The target is a DUF1840 domain-containing protein from Uliginosibacterium sp.

Target sequence: MLTTFTSKADADVIMFGDVASQILALLGKDPQDAQGILTLEQLPAALARLQQVAEQNRRESAVTAARVEDDEDERIHAHDTAVNLAQRIVPLQDMLRRALQAQTPVIWRNTGQRNG

Starting minibinder sequence: SRAIIYMFDDDDDDYPEVFDVRDKKLAKEMIALMEGFEEDIEKNPDLSRKERRKKFKKLKRKMRKLIKKYQ

Here is the predicted structure of the unmutated complex.
Amino acid sequence: MLTTFTSKADADVIMFGDVASQILALLGKDPQDAQGILTLEQLPAALARLQQVAEQNRRESAVTAARVEDDEDERIHAHDTAVNLAQRIVPLQDMLRRALQAQTPVIWRNTGQRNG
Amino acid sequence: SRAIIYMFDDDDDDYPEVFDVRDKKLAKEMIALMEGFEEDIEKNPDLSRKERRKKFKKLKRKMRKLIKKYQ
């Protein structure tokens, strides 16, 4: 399943559905829906939420990675959690910021999952 | 139009690759490769984690080769 995010103010953002599901859940959306919308009214809170999550994730990553440096398995898990989350949201942060500036909603759509 | 293609998988612990694609034909081909990968994984639910990672590395290599063709 691929997920496509669309805005009139920006290029489409395409990612694997599993990655998109994690981000949509952070925004209080149901990733099981075939499509959905971040309305213009919802964009400020959504953007603030992603910024907060990224900031907290980077802070926790620095502490956890330093603490578990001696254990390869624990270090890999901690590093994966921290780096992946912060990196996963960057393209959407940029999209949401530009959509808010342009006063246009962001639409997302899942493809390929319903063809059963 | 321009597309941002985010190449990241849960089993990959490398930095994600993000492609800013301005060529419409290139973007369609990259999306088709992603769809093919997802279909292959779906049709083979018994793949080990190691086998899945190997397929994802192959997808990333195909993406890089495809991008070079358009330069």
């Amino acid at each position: 399943m691929l997920t496509t995010f669309t805005s009139k103010a920006d290029a489409d953002v395409i990612m694997f559905g599993d990655v998109a599901s994690q981000i949509l859940a952070l925004l209080g959306k149901d990733p099981q829906d075939a499509q959905g919308i971040l309305t213009l009214e919802q964009l400020p809170a959504a953007l603030a939420r992603l910024q907060q999550v990224a900031e907290q994730n980077r802070r926790e990553s620095a502490v956890t990675a330093a603490r578990v440096e001696d254990d390869e398995d624990e270090r890999i898990h901690a590093h994966d959690t921290a780096v992946n989350l912060a990196q996963r949201i960057v393209p959407l942060q940029d999209m949401l910021r530009r959509a808010l500036q342009a006063q246009t909603p962001v639409i997302w759509r899942n493809t390929g999952q319903r063809n059963g | 139009s321009r597309a941002i293609i985010y190449m990241f998988d849960d089993d990959d612990d490398d930095y994600p690759e993000v492609f800013d694609v301005r060529d419409k034909k290139l973007a369609k081909e990259m999306i088709a490769l992603m769809e093919g990968f997802e279909e292959d994984i779906e049709k083979n639910p018994d793949l080990s984690r190691k086998e899945r990672r190997k397929k994802f590395k192959k997808l990333k290599r195909k993406m890089r080769k495809l991008i070079k063709k358009y330069q």

All structures and binding effects here are computed predictions, so experiments might show something different.

## Candidate 1

What happens when the starting binder receives the swaps I5E/L59M?

Result: Computed binding goes down sharply, and the starting design remains the current lead. Ile5, on the binder's first strand, rests against target Ile14, while Leu59, in the binder's second helix, only grazes target Phe16. The candidate has no reliable bound arrangement, so its contacts are unknown. Putting a charged glutamate against a hydrophobic side chain is a plausible cause, though the two swaps cannot be separated.

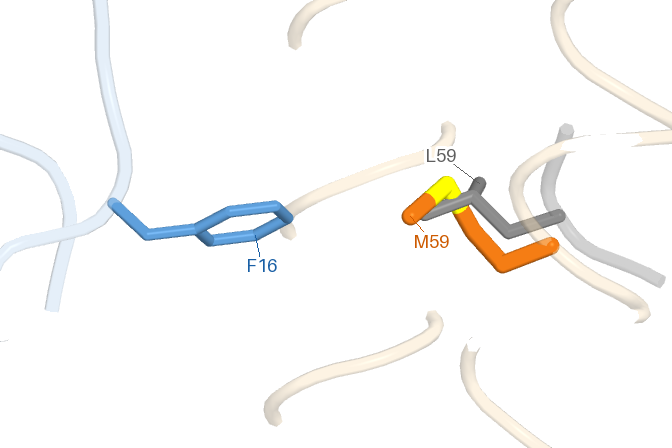
L59M near target Phe16, with the candidate laid onto the earlier pose, the old side chain in gray, the new one in orange and the target in blue. Dashes in these pictures mark polar contacts in a single prediction; a bond that most other predictions lack is treated as absent in the text.

## Candidate 2

How does the current lead respond to I5V/E35K?

Result: The pair is predicted to impair binding. Valine is one carbon smaller than isoleucine, and binder Val5 now scarcely reaches target Ile14. Binder Lys35 lies against target Leu2 as the glutamate did, despite the reversed charge. Thinner packing at position 5 is the visible loss and may explain the decline.

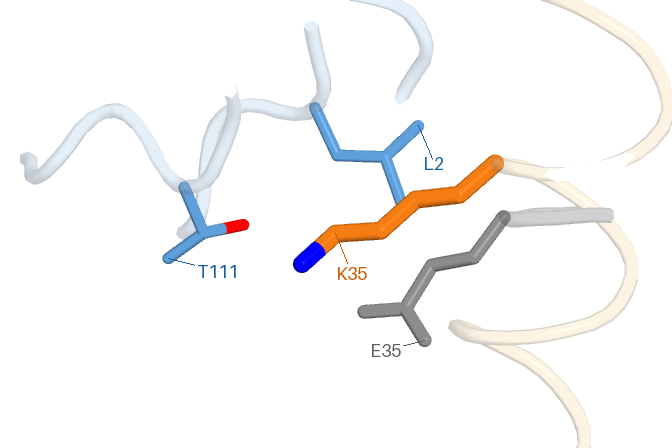
E35K is shown with target Leu2 and Thr111.

## Candidate 3

What does I4M/Y6Q do on the binder's first strand?

Result: The modelled interface deteriorates. This strand pairs with a target strand through backbone hydrogen bonds, and binder Met4 keeps those to target Asp12 and Ile14. Binder Gln6 retains the tyrosine's contacts with target Ile14, Met15 and Pro91 and adds hydrogen bonds to the backbones of target Phe16 and Arg88. Binder Phe8 also gains a backbone bond to target Phe16, while binder Met34 loses target Met15. These mostly favorable changes do not readily explain the decline.

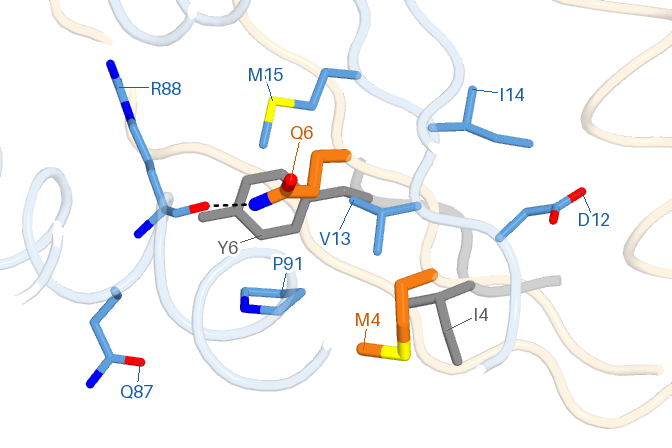
I4M/Y6Q appears beside target Asp12, Val13, Ile14, Met15, Arg88 and Pro91.

## Candidate 4

What follows from Y6D/D14Q/M34F/E38Y?

Result: The combination is predicted to be very harmful, and no dependable complex emerges. In the current lead, binder Tyr6 covers target Met15 and Pro91, binder Met34 nestles among target Leu2, Met15 and Phe16, and binder Glu38 hydrogen-bonds to the backbone of target Met1. Binder Asp14 is peripheral. A charge at position 6 or crowding by the new rings could spoil this largely nonpolar fit.

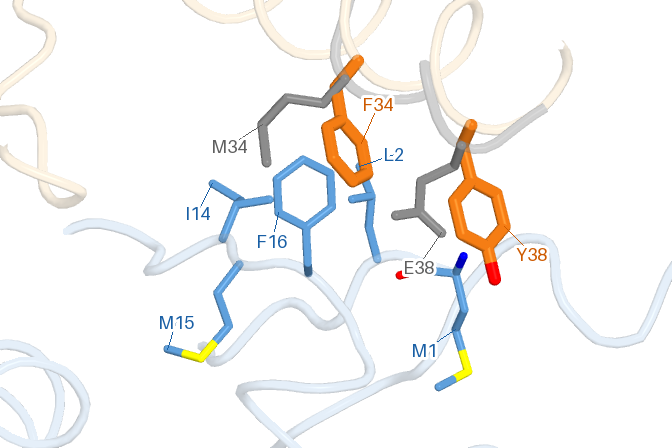
M34F/E38Y, laid onto the earlier pose, is shown with target Met1, Leu2, Ile14, Met15 and Phe16.

## Candidate 5

How does I4L/D12G/E35L/E51Q fare?

Result: Computed binding goes up sharply, and all four swaps pass into the current lead. Binder Leu4 keeps the strand's backbone bonds but leans on target Ala11, where isoleucine leaned on target Val13. Binder Arg2 gains a backbone bond to target Asp12, extending the pairing. Binder Leu35 reaches target Met1 as well as Leu2, giving these hydrophobic residues a nonpolar partner, although binder Met34 loses target Met15. Binder Gly12 only skims the target, and Gln51 has no lasting contact. The longer pairing and wider hydrophobic cover are likely contributors, but no swap is isolated.

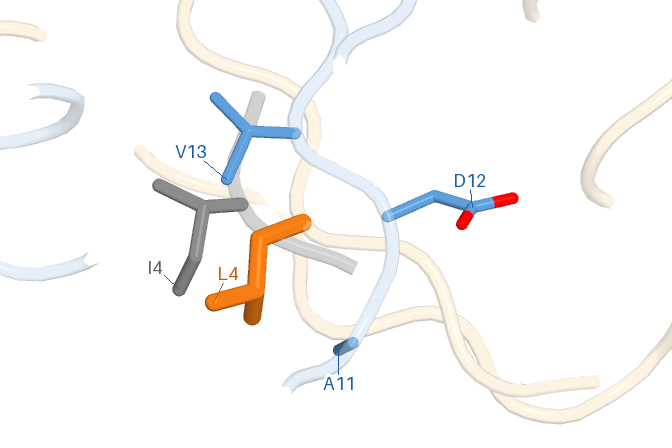
I4L is shown with target Ala11, Asp12 and Val13.

## Candidate 6

What is the effect of L4F/F8M/D13Q/L59W?

Result: The modelled interface deteriorates badly. Phe8, in the binder's loop, sits among target Met15, Val19, Arg88 and Pro91, whereas methionine there meets only target Gln87 and Arg88. Binder Phe4 preserves the leucine's contacts, Gln13 loses a faint contact, and Trp59 now presses on target Phe16. Leaving the hydrophobic patch at position 8 may be the main cost, even though binder Tyr6 and Met34 pick up target Met15.

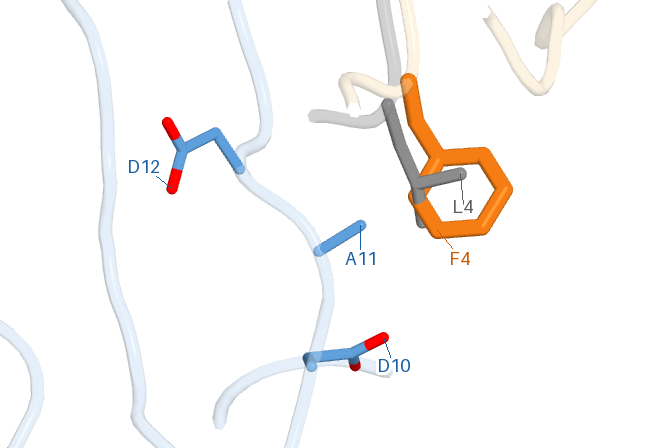
L4F appears beside target Asp10, Ala11 and Asp12.

## Candidate 7

How does A3T/D9N compare with the current lead?

Result: Computed binding goes down. Both binder positions were marginal, and now Thr3 rests on target Ile14 while the backbone of Asn9 bonds to target Arg88. However, binder Ile5 loses target Ile14, and binder Phe8 loses target Met15 and Pro91. The new contacts seem a poor trade for established hydrophobic packing.

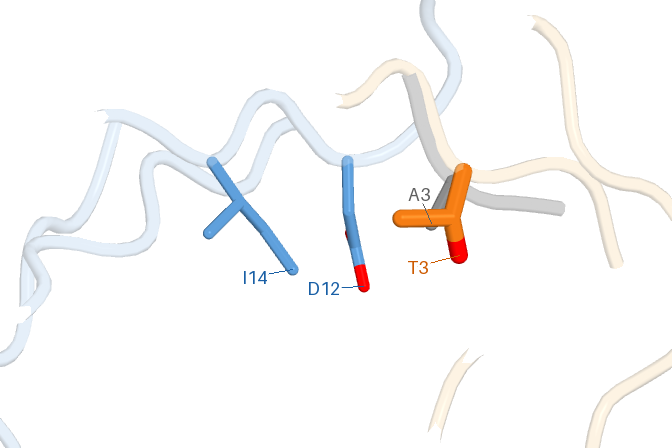
A3T is shown with target Asp12 and Ile14.

## Candidate 8

What do the aromatic swaps D9Y/F37W bring?

Result: They are predicted to be harmful. Binder Tyr9 bonds to target Arg88 through its backbone, which needs no ring, and binder Trp37 meets target Phe16 as phenylalanine did. Meanwhile binder Leu4 parts from target Ala11, and binder Phe8 from target Met15. The extra bulk may shift how the binder sits.

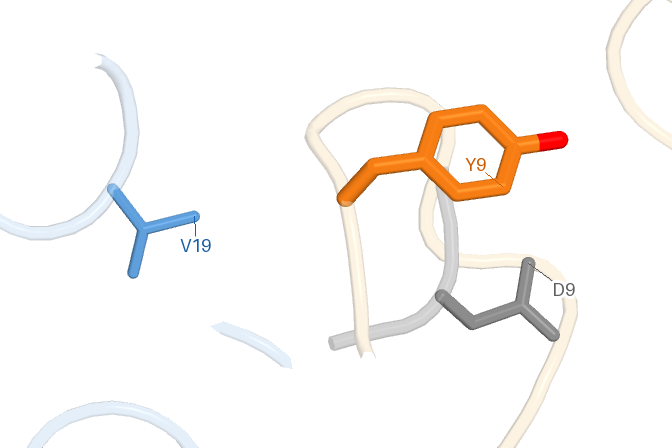
D9Y is shown near target Val19, with the old binder laid onto the new pose.

## Candidate 9

What happens with D11Q/F56I?

Result: These swaps are predicted to impair binding. Phe56 reaches from the binder's second helix to target Phe16, a contact the smaller isoleucine does not sustain. Binder Gln11 stays at the fringe, near target His77 and Arg88. Binder Arg49 gains a hydrogen bond to target His77, but binder Leu4 loses target Ala11. The lost packing probably outweighs the new bond.

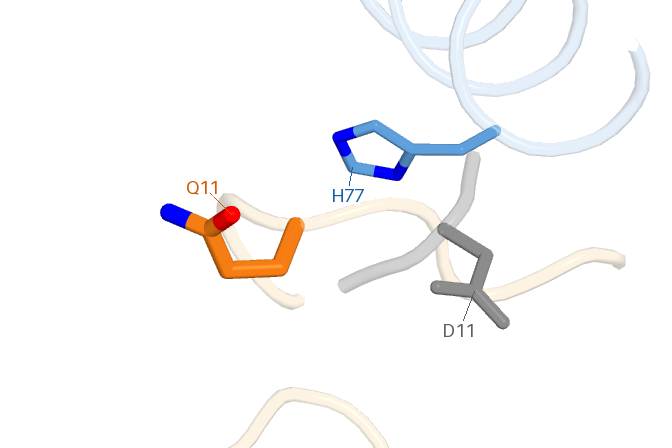
D11Q is shown near target His77, with the old binder laid onto the new pose.

## Candidate 10

How does the binder take R2M/I5V/F8I/E38Y?

Result: Computed binding goes down steeply, and the candidate cannot be placed on the target with confidence. Each swap alters a binder residue at the interface: Arg2 beside target Ala11 and Asp12, Ile5 on target Ile14, Phe8 in the patch around target Val19, and Glu38 on target Met1 and Phe16. Several disturbances may add up, and their shares are unknown.

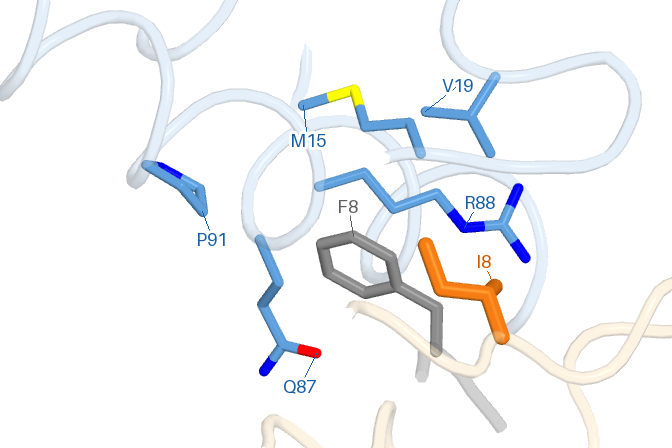
F8I appears among target Met15, Val19, Gln87, Arg88 and Pro91.

## Candidate 11

What does Y15P/E42K do?

Result: The pair is predicted to be helpful and joins the current lead. Binder position 15 has no persistent target contact before or after. Binder Lys42 gives up the glutamate's hydrogen bond to target Gln113 and merely brushes target Gln113 and Arg114. The contacts do not explain the gain. Proline restricts the backbone and might steady the loop, but that is conjecture.

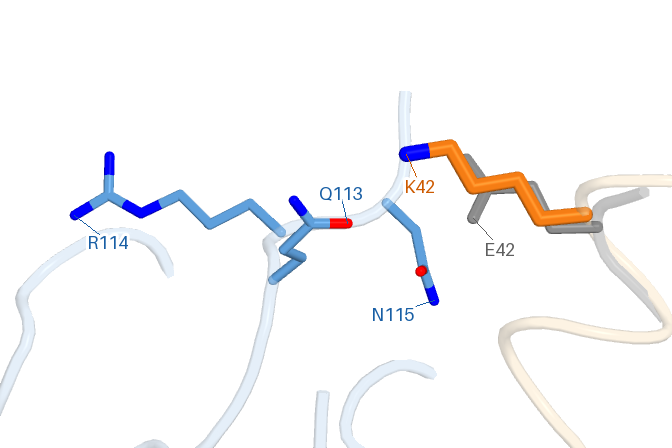
E42K is shown with target Gln113, Arg114 and Asn115.

## Candidate 12

What comes of exchanging two leucines in L4W/L59F?

Result: The modelled interface deteriorates severely. Binder Trp4 lies on target Ile14 but loses target Ala11 and the backbone bonds to target Asp12 and Ile14. Binder Arg2 also lets go, and binder Met7 leaves target Phe16. Gains such as binder Phe59 on target Phe16 and a salt bridge from binder Asp9 to target Arg88 do not compensate. The bulky indole probably pries the paired strands apart.

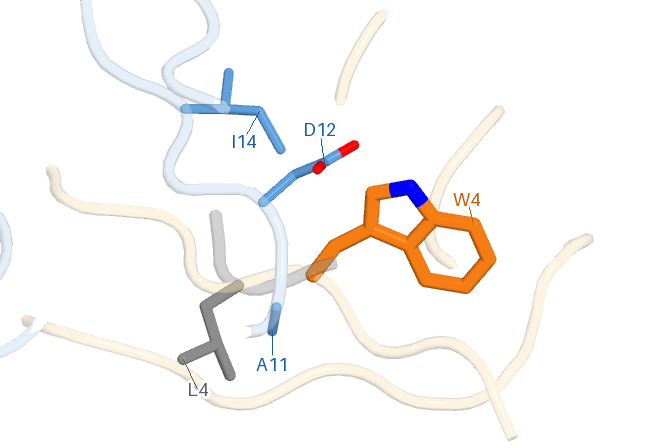
L4W appears beside target Ala11, Asp12 and Ile14.

## Candidate 13

How does S1K/A3R/F8Y/D14S fare?

Result: The set is predicted to impair binding greatly. Binder Lys1 adds hydrogen bonds and a salt bridge with target Asp12, binder Arg3 settles on target Ile14, and binder Ser14 stays peripheral. Binder Tyr8 keeps most of the phenylalanine's partners and bonds to the backbone of target Arg88, but loses target Pro91. Its hydroxyl may suit this patch poorly, though the contacts hardly account for so large a fall.

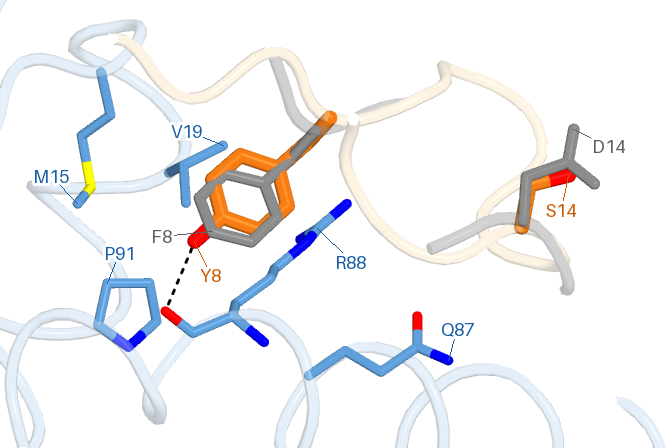
F8Y/D14S is shown with target Met15, Val19, Gln87, Arg88 and Pro91.

## Candidate 14

What is the effect of M30L/F37H in the binder's first helix?

Result: The modelled interface improves, and this candidate becomes the current lead. Binder position 30 has no regular target contact with either side chain, and binder His37 only grazes target Phe16, where phenylalanine sat closely. Reduced contact is no obvious reason for a gain. Either swap might help the helix settle within the binder.

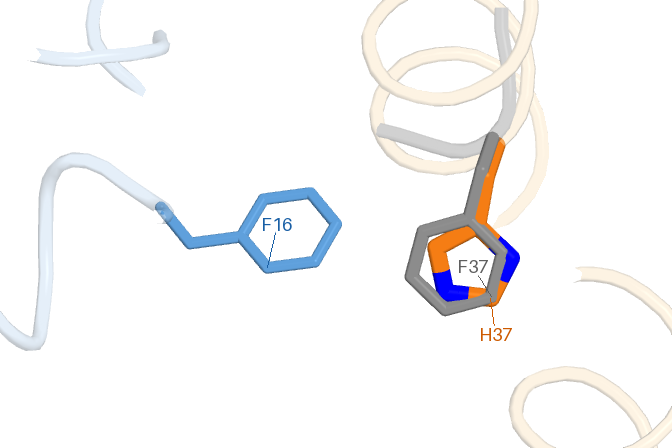
F37H appears next to target Phe16.

## Candidate 15

What do the loop swaps D9S/D11E do?

Result: They are predicted to be harmless, with no clear gain, so the current lead stays. Binder Ser9 loses the aspartate's backbone bond to target Asn84, and binder Glu11 remains at the edge. Binder Asp13 no longer sits close to the similarly charged target Asp80. The lost bond and eased repulsion may cancel, or both may matter little.

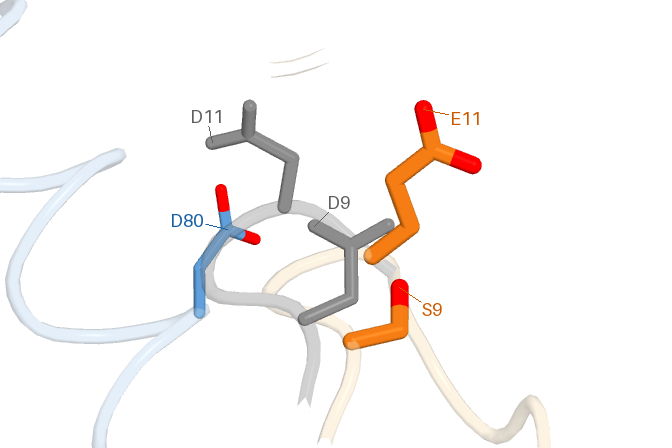
D9S/D11E is shown with target Asp80.

## Candidate 16

How does A32K/E38D compare with the current lead?

Result: Computed binding is essentially unchanged, and the swaps are not kept. Binder position 32 stays clear of the target. The shorter binder Asp38 still bonds to the backbone of target Met1 but stops packing against target Met1 and Phe16. Binder His37 closes onto target Phe16 and binder Gly12 bonds to target Asn84, perhaps making up the difference.

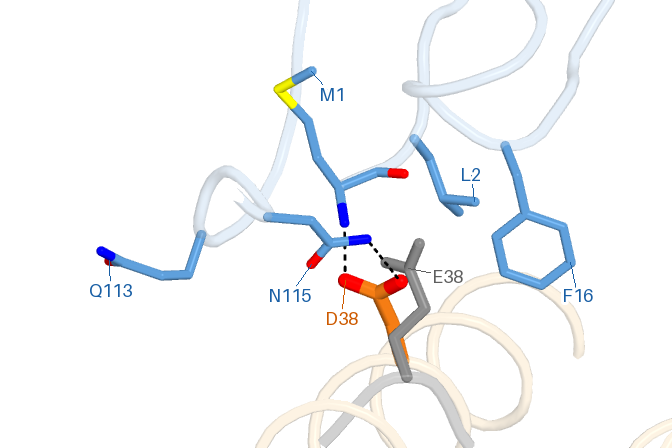
E38D appears with target Met1, Leu2, Phe16, Gln113 and Asn115.

## Candidate 17

What follows from L4F/F8E/I31A/K42N?

Result: Computed binding goes down by a wide margin. Binder Glu8 forms a salt bridge with target Arg88 but abandons target Met15, Val19 and Pro91. Binder Ala31 hardly reaches target Leu2, which isoleucine covered, and binder Glu38 leaves target Phe16 and nears the negative target Asp18. Contacts at binder positions 4 and 42 are unchanged. A salt bridge apparently cannot replace so much hydrophobic contact.

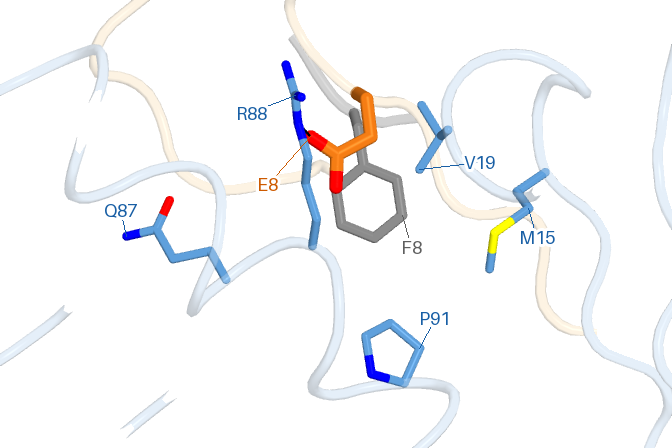
F8E is shown among target Met15, Val19, Gln87, Arg88 and Pro91.

## Candidate 18

What happens with D11G/D13G/D14E/I31L?

Result: The modelled interface holds about level, and the current lead is retained. Binder Gly13 removes a negative charge near target Asp80 but sacrifices packing with target Val83 and a backbone bond to target Gln87. Binder positions 11 and 14 remain marginal. Binder Leu31 adds target Ile14 to its contact with target Leu2, while binder Leu35 loses target Met1. Gains and losses appear to balance.

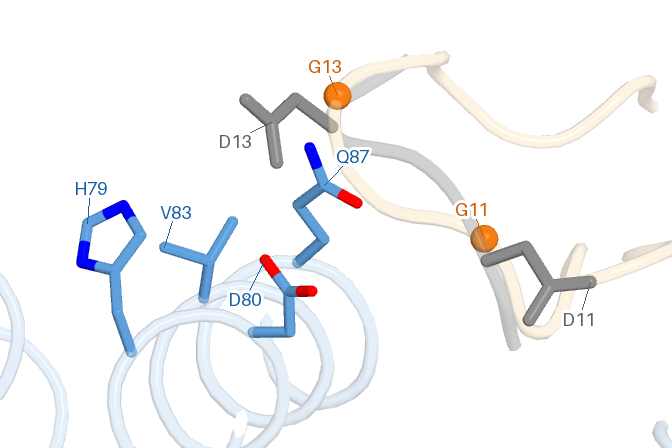
D11G/D13G appears with target His79, Asp80, Val83 and Gln87.

## What the predictions favor

The best design is candidate 14, which carries I4L/D12G/Y15P/M30L/E35L/F37H/E42K/E51Q and is predicted to bind far better than the start, with a confidently modelled interface.

Final sequence: SRALIYMFDDDGDDPPEVFDVRDKKLAKELIALMLGHEEDIKKNPDLSRKQRRKKFKKLKRKMRKLIKKYQ

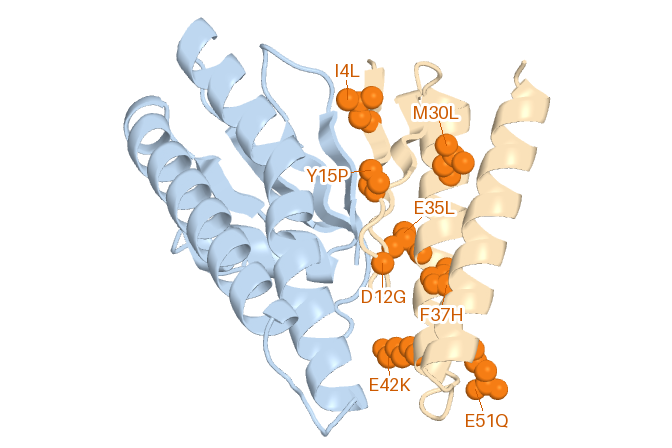
The whole final complex shows the target in pale blue, the binder in pale orange and the side chains that differ from the start as orange spheres.

Since swaps always come in groups, preferences at single positions are inferences. The predictions favor a binder strand whose positions 2, 4 and 6 pair with the backbone of target Asp12 and Ile14. Leucine suits position 4, while aromatic rings there appear only in much poorer candidates. Binder Ile5 supplies hydrophobic reach to target Ile14, and binder Tyr6 covers target Val13 and Pro91.

Binder position 8 favors phenylalanine, set among target Met15, Val19, Arg88 and Pro91. Every candidate with methionine, isoleucine, tyrosine or glutamate there has far lower computed binding.

Target Met1, Leu2 and Phe16 favor nonpolar cover from binder Met7, Ile31 or Leu31, Met34 and Leu35, and binder Phe56 seems worth keeping. At binder position 38, either glutamate or aspartate can bond to the backbone of target Met1, and histidine suffices at 37. Binder loop positions 9 and 11 to 14 accept several small or acidic replacements.

The predictions argue against shrinking or charging binder position 5, placing tyrosine at 38, and replacing Leu59 with longer or aromatic side chains. Above all, they disfavor gaining hydrogen bonds or salt bridges at the expense of strand pairing and hydrophobic packing.